Nanobody variants against the type IV pilus assembly protein PilZ

The target is PilZ from Archangiaceae: MTGPERRRHRRFRVRLSVQFLRGEVEVAGEIFNISCSGCLLVTPVALKPGEQVAVHLPSLGSQLMSFRVVRVRPVGPWFAVATAFEPNLPSEAALEELATREPASDDEPEHLF

The starting nanobody is: QLQLVESGGGLVQAGGSLRLSCTASGFNGIMGWFRQGPGKEREFVASILWGAGMAYYADSVKGRFTISRDNAKNTLYLQMNSLKSEDTAVYYCAASTYFSDESGTNEDGYDYWGKGTRVTVSS

Computed backbone of the complex, before any changes:
């Protein structure tokens, strides 16, 4: 219906250190929230909308997930990157368990994607 | 709502050191330090991410300044060593809510700013 890129699923606040591949270059980043449909990734590398990256997320029972970049917002030297997951979407149960293990600070605002 | 309160500014001789603090109430997202020198535009100094421990520095301060945070105290620090006269500025603590799909017009992506603390480096 309207707003297919808007988040309709429960978002879980997390602090996940990740590595992802951009071509042959391995890049560090941090996931600050995650839902069934995508996540917020923060990284020092300027990604572009439409770009696909492969991210290691062993915590979700998958060693490699494909993310598509939806939006990018610069934050100082960082880039806050809204992503959409490709076909292997995580279940809400898996995300709920992950959030228990990798909680974000209670002080962080919920002003996320 | 988030309040950022800087402290630790003052007068120091060139070659000296100062440690700035920024106490944040209610928020510990992406944080950083900016500064504005006399007659200059505000410029980035340093920023740090929460869980990954990644810190990023402006070239002009690398090797001399160290950013850190104490999440238990909701406090961001800037240790400034080997100070130079060009480091004279008002130093601002800044914090970002992460991404909002309708906004993102704030300067350099930081949404909250402190009032600043003045650092004067005498030669």
């Amino acid at each position: 219906m309207t707003g297919p890129e808007r988040r309709r699923h429960r978002r879980f606040r997390v602090r996940l250190s990740v590595q992802f591949l951009r071509g042959e270059v391995e890049v560090a980043g941090e996931i600050f929230n995650i839902s069934c449909s995508g996540c917020l990734l923060v990284t020092p590398v300027a990604l572009k909308p439409g770009e696909q990256v492969a991210v290691h997320l062993p915590s979700l029972g998958s060693q490699l997930m494909s993310f598509r970049v939806v939006r990018v917002r610069p934050v100082g030297p960082w880039f806050a990157v809204a992503t959409a997951f490709e076909p292997n979407l995580p279940s809400e149960a898996a995300l709920e368990e992950l959030a228990t293990r990798e909680p974000a600070s209670d002080d962080e605002p919920e002003h996320l994607f | 709502q988030l309040q950022l309160v800087e402290s630790g500014g003052g007068l120091v001789q060139a070659g000296g050191s100062l440690r700035l603090s920024c106490t944040a109430s209610g928020f510990n997202g992406i944080m950083g330090w900016f500064r504005q020198g006399p007659g200059k535009e505000r410029e980035f100094v340093a920023s740090i991410l929460w869980g990954a421990g990644m810190a990023y520095y402006a070239d002009s301060v690398k090797g001399r300044f160290t950013i850190s945070r104490d999440n238990a105290k909701n406090t961001l620090y800037l240790q400034m060593n080997s100070l130079k006269s060009e480091d004279t500025a008002v130093y601002y603590c800044a914090a970002s809510t992460y991404f909002s799909d309708e906004s993102g017009t704030n300067e350099d992506g930081y949404d909250y700013w402190g009032k600043g603390t003045r650092v004067t480096v005498s030669s």

Numbering runs sequentially along each chain and follows no antibody scheme. Every structure and binding outcome here comes from prediction, not measurement.

The site is built from target strands and adjoining loops. Target Phe32, Leu40, Val42, Val75, Pro77 and Trp78 offer nonpolar surface, while target Arg13, Arg15, Glu30 and Arg73 supply charge. All edits are to the binder, and each mutant is made from and compared with the current lead, initially the starting nanobody.

Ile30→Trp with Tyr56→Leu is predicted to be very harmful. Binder Ile30 rests against target Val42, Val75 and Trp78, and binder Tyr56 against target Pro77 and Trp78. The mutant cannot be placed reliably. Tryptophan may crowd the first patch, or leucine may cover the second less well than a ring.

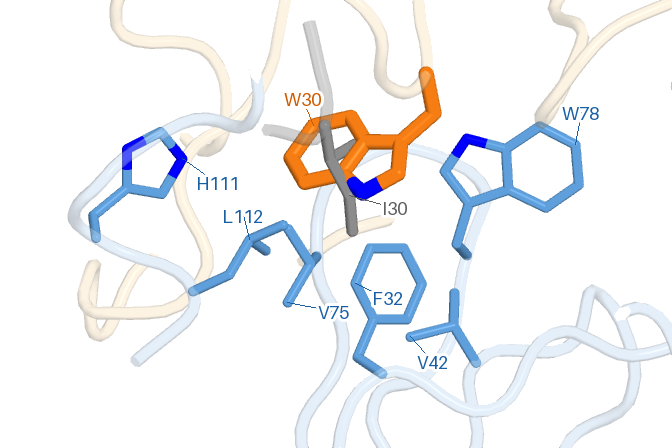
Ile30→Trp beside target Val42, Val75 and Trp78, with the old side chain gray, the new one orange and the target blue. Only one of the repeated predictions is pictured each time, with dashes for its possible hydrogen bonds; the text counts only contacts that most of the models share.

Leu49→Tyr with Ala55→Lys greatly underperforms in silico. Binder Leu49 lies against target Val42 and Trp78, while binder Ala55 only grazes that tryptophan. No dependable pose emerges, and either a bulky phenol or a new charge could disturb this greasy patch.

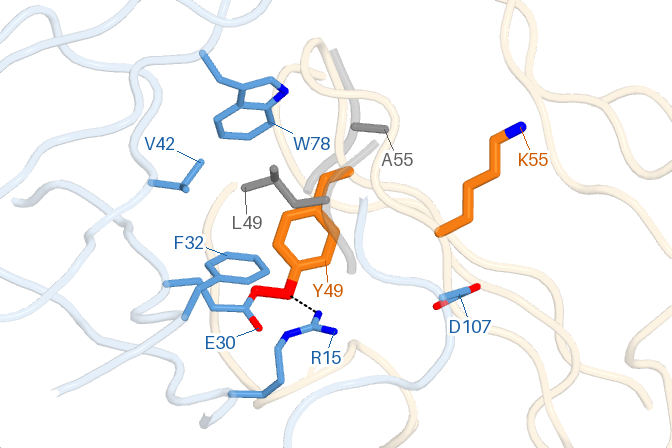
Leu49→Tyr and Ala55→Lys with target Glu30, Val42 and Trp78.

Ile30→Phe with Asp101→Gln is expected to reduce affinity. Binder Asp101 hardly reaches target Arg71, so suspicion falls on the ring replacing a well-packed isoleucine. The mutant's placement is uncertain, however, and the edits are not separated.

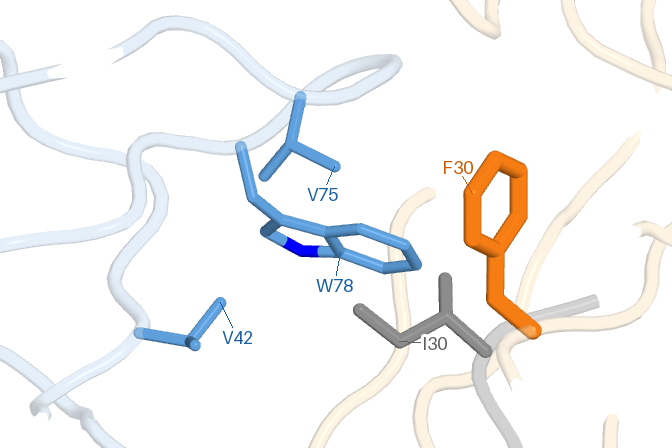
Ile30→Phe with target Val42, Val75 and Trp78.

Asn28→Thr is predicted to be helpful, and this mutant becomes the current lead. Neither side chain holds a lasting contact with the target. The binder settles into a different pose, but direct contacts do not explain the gain.

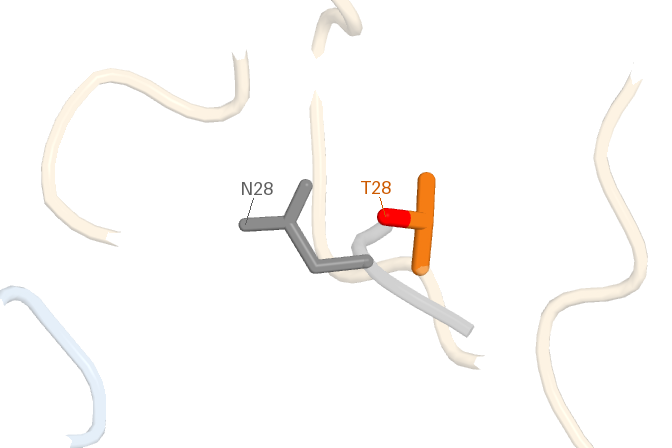
Asn28→Thr, with no target residue near enough to draw.

With Ile30→Leu and Asp101→Lys, the modelled interaction gets weaker. In the current lead, binder Ile30 meets target Phe32, Val42 and Val75, whereas the mutant has no trustworthy pose. Leucine's different branching may fit less well, or lysine may be repelled by nearby target Arg71.

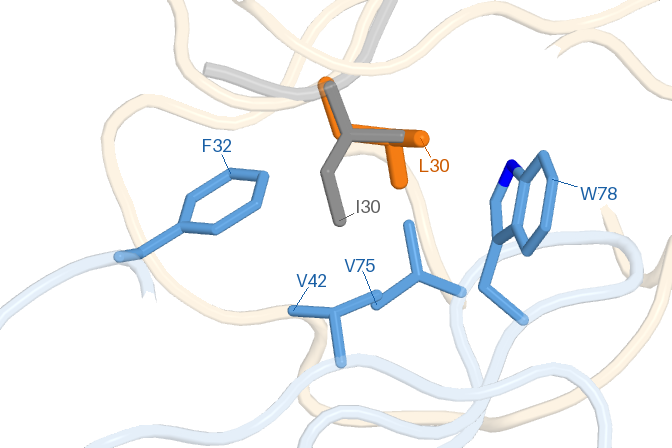
Ile30→Leu with target Phe32, Val42, Val75 and Trp78.

Gly51→Glu makes the nanobody much less likely to bind, by the model. The glycine's backbone hydrogen-bonds to target Glu30. The mutant's geometry is unresolved, but glutamate plausibly crowds this close approach and brings like charges together.

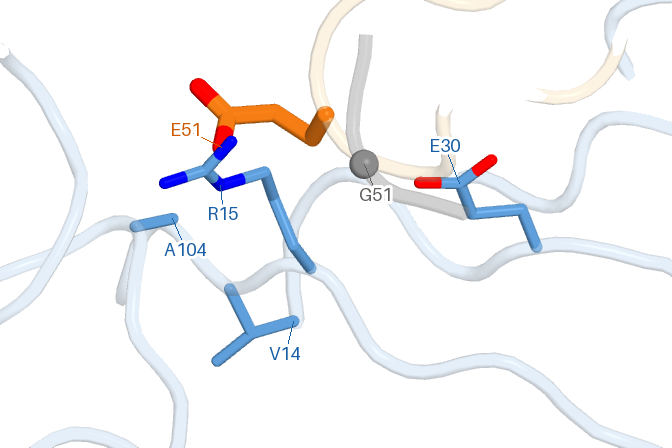
Gly51→Glu with target Arg15 and Glu30.

Ser96→Trp with Phe99→Asp outperforms the current lead in silico, and both edits are carried forward. Where serine only brushes target Val75, tryptophan spreads over target Arg73, Val75 and Ala80. Binder Phe99 has no stable partner by this stage, while aspartate forms a salt bridge with target Arg13. As the pose adjusts, binder Tyr98 picks up target Phe32, and binder Ala52 loses a backbone hydrogen bond to target Glu30. Added burial, charge pairing or both could account for the gain.

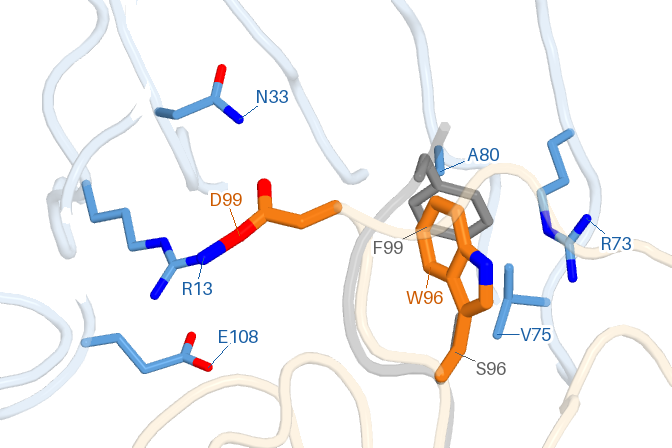
Ser96→Trp and Phe99→Asp with target Arg13, Arg73, Val75 and Ala80.

Met54→Leu with Asp99→Leu is expected to enhance affinity greatly, and this mutant takes over as the current lead. Binder Leu54 keeps methionine's contacts with target Ala28 and Trp78 but lets go of target Pro44. Binder Leu99 gives up the salt bridge and merely skims target Arg13, Glu108 and Pro109. Elsewhere, the backbones of binder Gly51 and Ala52 gain hydrogen bonds to target Glu30, and the alanine meets target Ser17, although binder Leu49 and Trp50 lose some packing. Better seating of this loop may outweigh the losses, but neither edit can be credited alone.

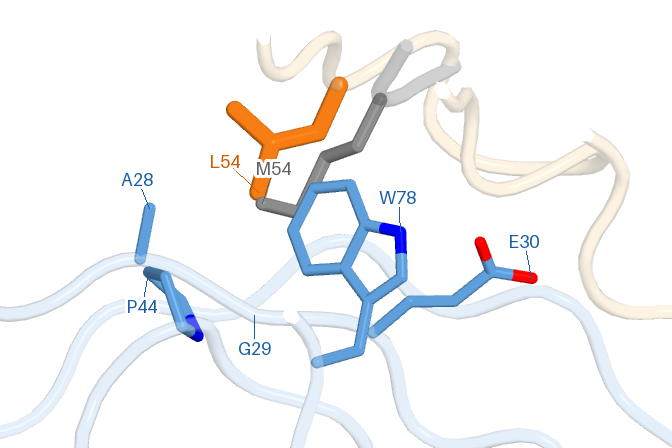
Met54→Leu with target Ala28, Pro44 and Trp78.

Under Leu54→Phe and Gly109→Ala, the modelled interaction gets much weaker. Phenylalanine adds contacts with target Gly29 and Pro44, but alanine loses glycine's backbone hydrogen bond to target Arg73. The binder repositions, and its Ile30 leaves target Phe32 and Val42. A residue can touch more of the target while the overall fit suffers.

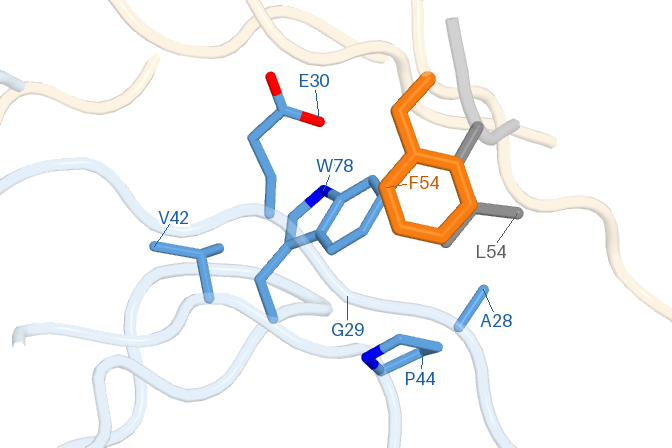
Leu54→Phe with target Ala28, Gly29, Pro44 and Trp78.

Leu49→Thr with Asp108→Tyr is predicted to be harmful. Threonine hydrogen-bonds to target Glu30 and still meets target Trp78, but lacks leucine's contact with target Val42. Binder position 108 keeps its backbone bond to target Gly76, while binder Trp96 loses target Phe113. Reduced nonpolar packing is a plausible cost.

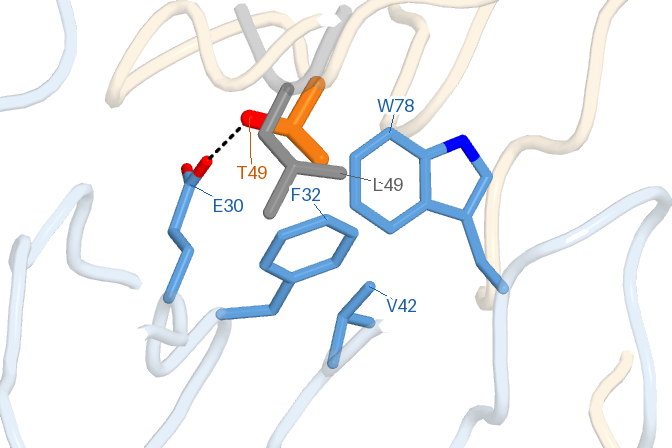
Leu49→Thr with target Glu30, Val42 and Trp78.

The mutant carrying Leu54→Phe and Trp96→Gly underperforms heavily in silico. Glycine removes the indole that covers target Phe32, Arg73, Val75, Ala80 and Phe113, and no reliable pose remains. That loss probably matters, though Phe54 also appears in another poor mutant and may share the blame.

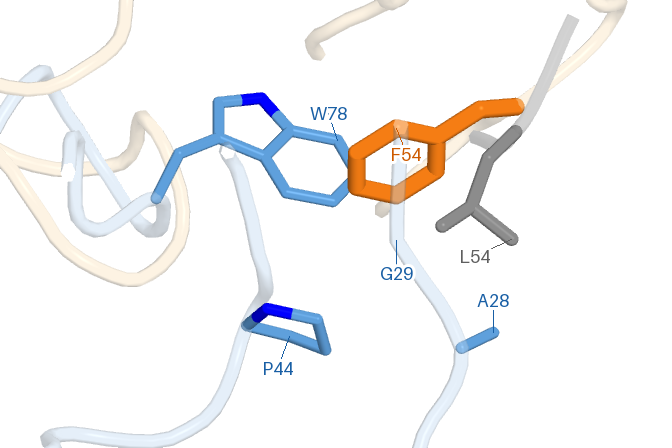
Leu54→Phe with target Ala28, Gly29, Pro44 and Trp78.

Gly51→Pro with Asp108→Thr is less likely to bind, by the model. Proline touches target Arg15 and Glu30 but loses glycine's hydrogen bond, perhaps because it has no backbone NH to donate. Neighboring binder Ala52 and Leu54 also lose packing. Threonine retains the bond to target Gly76, which uses only backbone atoms.

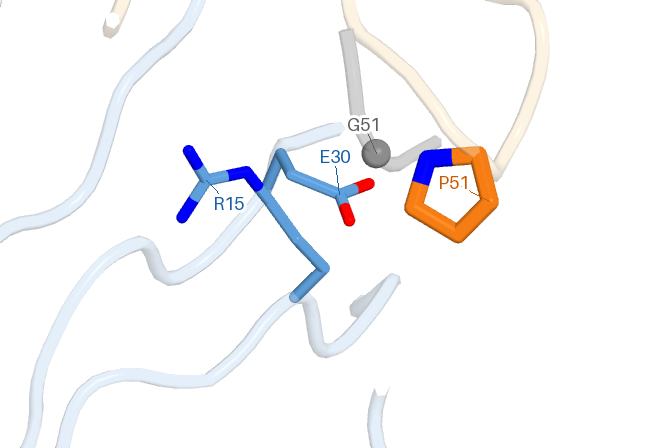
Gly51→Pro with target Arg15 and Glu30.

Ser47→Trp is expected to reduce affinity sharply. The serine nestles against target Pro77 and Trp78 and hydrogen-bonds to the latter. The model cannot settle the mutant on the target, which suggests that this spot has little room for a large side chain.

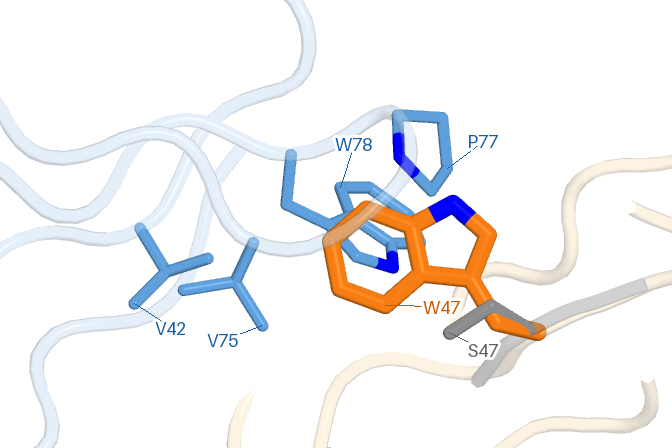
Ser47→Trp with target Pro77 and Trp78.

Thr28→Phe underperforms in silico. Threonine lightly touches target Arg15, and phenylalanine finds no consistent partner. The pose moves, separating binder Trp50 from target Arg15, binder Trp96 from target Phe113, and binder Asp108 from target Gly76. Position 28 seems to act indirectly, perhaps through loop shape.

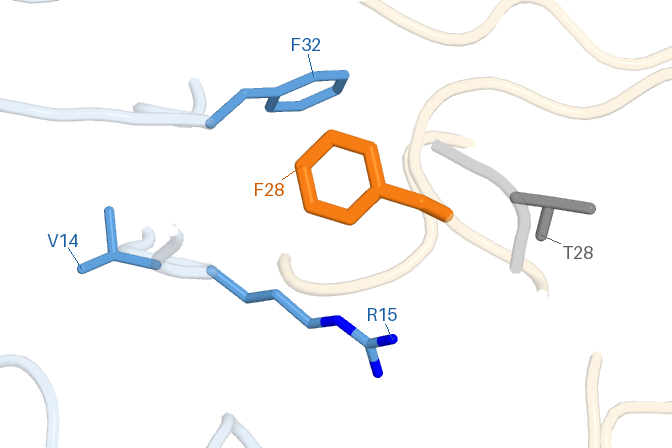
Thr28→Phe with target Val14, Arg15 and Phe32.

With Ile48→Met, the modelled interaction weakens. Both side chains make only glancing contact with target Trp78, so the local contacts offer no explanation. The pose changes, with binder Trp96 losing target Phe113 and binder Tyr110 losing target Gly76. Isoleucine may help support the binding surface from within.

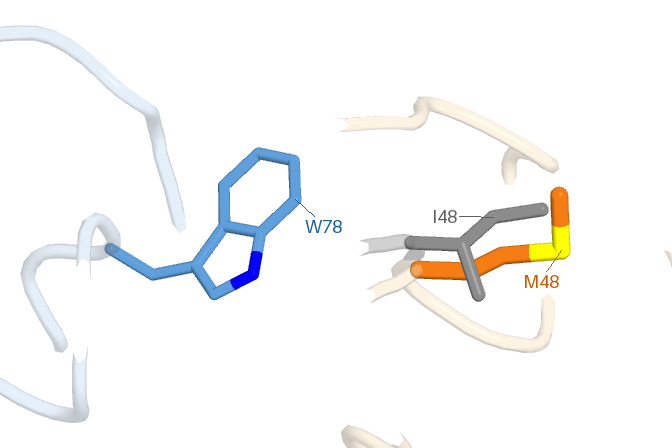
Ile48→Met with target Trp78.

Gly109→Asp is predicted to be strongly harmful. Aspartate makes a salt bridge with target Arg73 in place of glycine's backbone hydrogen bond. However, the binder shifts and its Trp96 comes away from target Arg73, Ala80 and Phe113. The charge pair apparently costs more in packing than it returns.

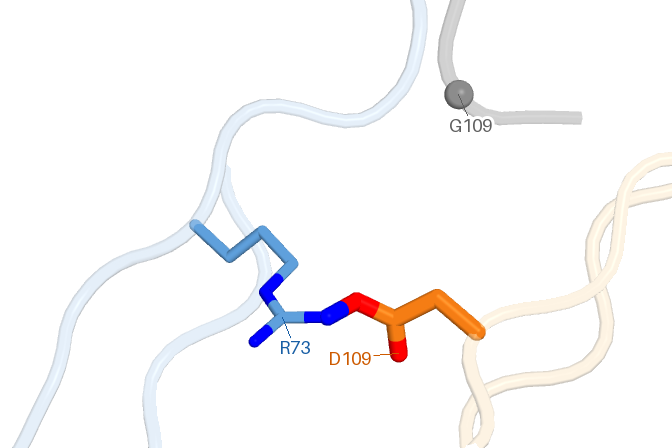
Gly109→Asp with target Arg73.

By the model, Phe27→Trp with Ser47→Ile is far less likely to bind. Binder Phe27 lies against target Arg13 and Arg15, and the mutant lacks a credible pose. The larger ring may fit poorly there, while isoleucine adds bulk and removes the hydroxyl beside target Trp78.

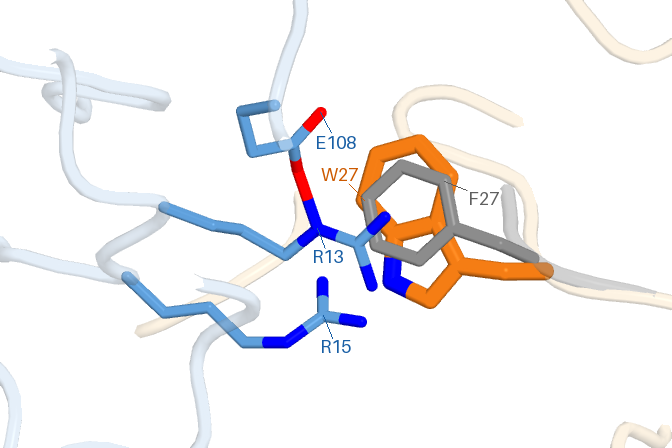
Phe27→Trp with target Arg13, Arg15 and Glu108.

The best design overall carries Asn28→Thr, Met54→Leu, Ser96→Trp and Phe99→Leu, and far outperforms the start in silico: QLQLVESGGGLVQAGGSLRLSCTASGFTGIMGWFRQGPGKEREFVASILWGAGLAYYADSVKGRFTISRDNAKNTLYLQMNSLKSEDTAVYYCAAWTYLSDESGTNEDGYDYWGKGTRVTVSS

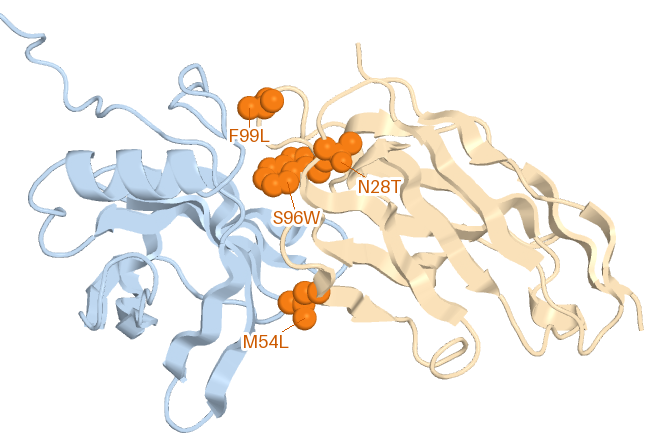
The final complex, with the target pale blue, the binder pale orange and side chains that differ from the start as orange spheres.

The predictions favor a binder that covers the target's nonpolar surface with closely fitted side chains. Aliphatic binder Ile30, Leu49 and Leu54 and aromatic Tyr56 gather around target Trp78, with small, polar binder Ser47 hydrogen-bonding to it. A large aromatic at binder position 96 spans target Arg73, Val75 and Ala80, while binder Tyr98 covers target Phe32 and Leu40, and binder Phe27 meets target Arg13 and Arg15.

The favored polar contacts rely heavily on the binder's backbone, which joins positions 51 and 52 to target Glu30, position 108 to target Gly76 and position 109 to target Arg73. Binder Asp111 adds a salt bridge to that arginine. In the binder, the predictions prefer glycine at 51 and 109, threonine at 28 and isoleucine at 48. They disfavor bulk at 47 and, less certainly because those edits come in pairs, aromatic rings at 30, 49 and 54. They also argue against adding a salt bridge at the expense of backbone hydrogen bonds and established packing.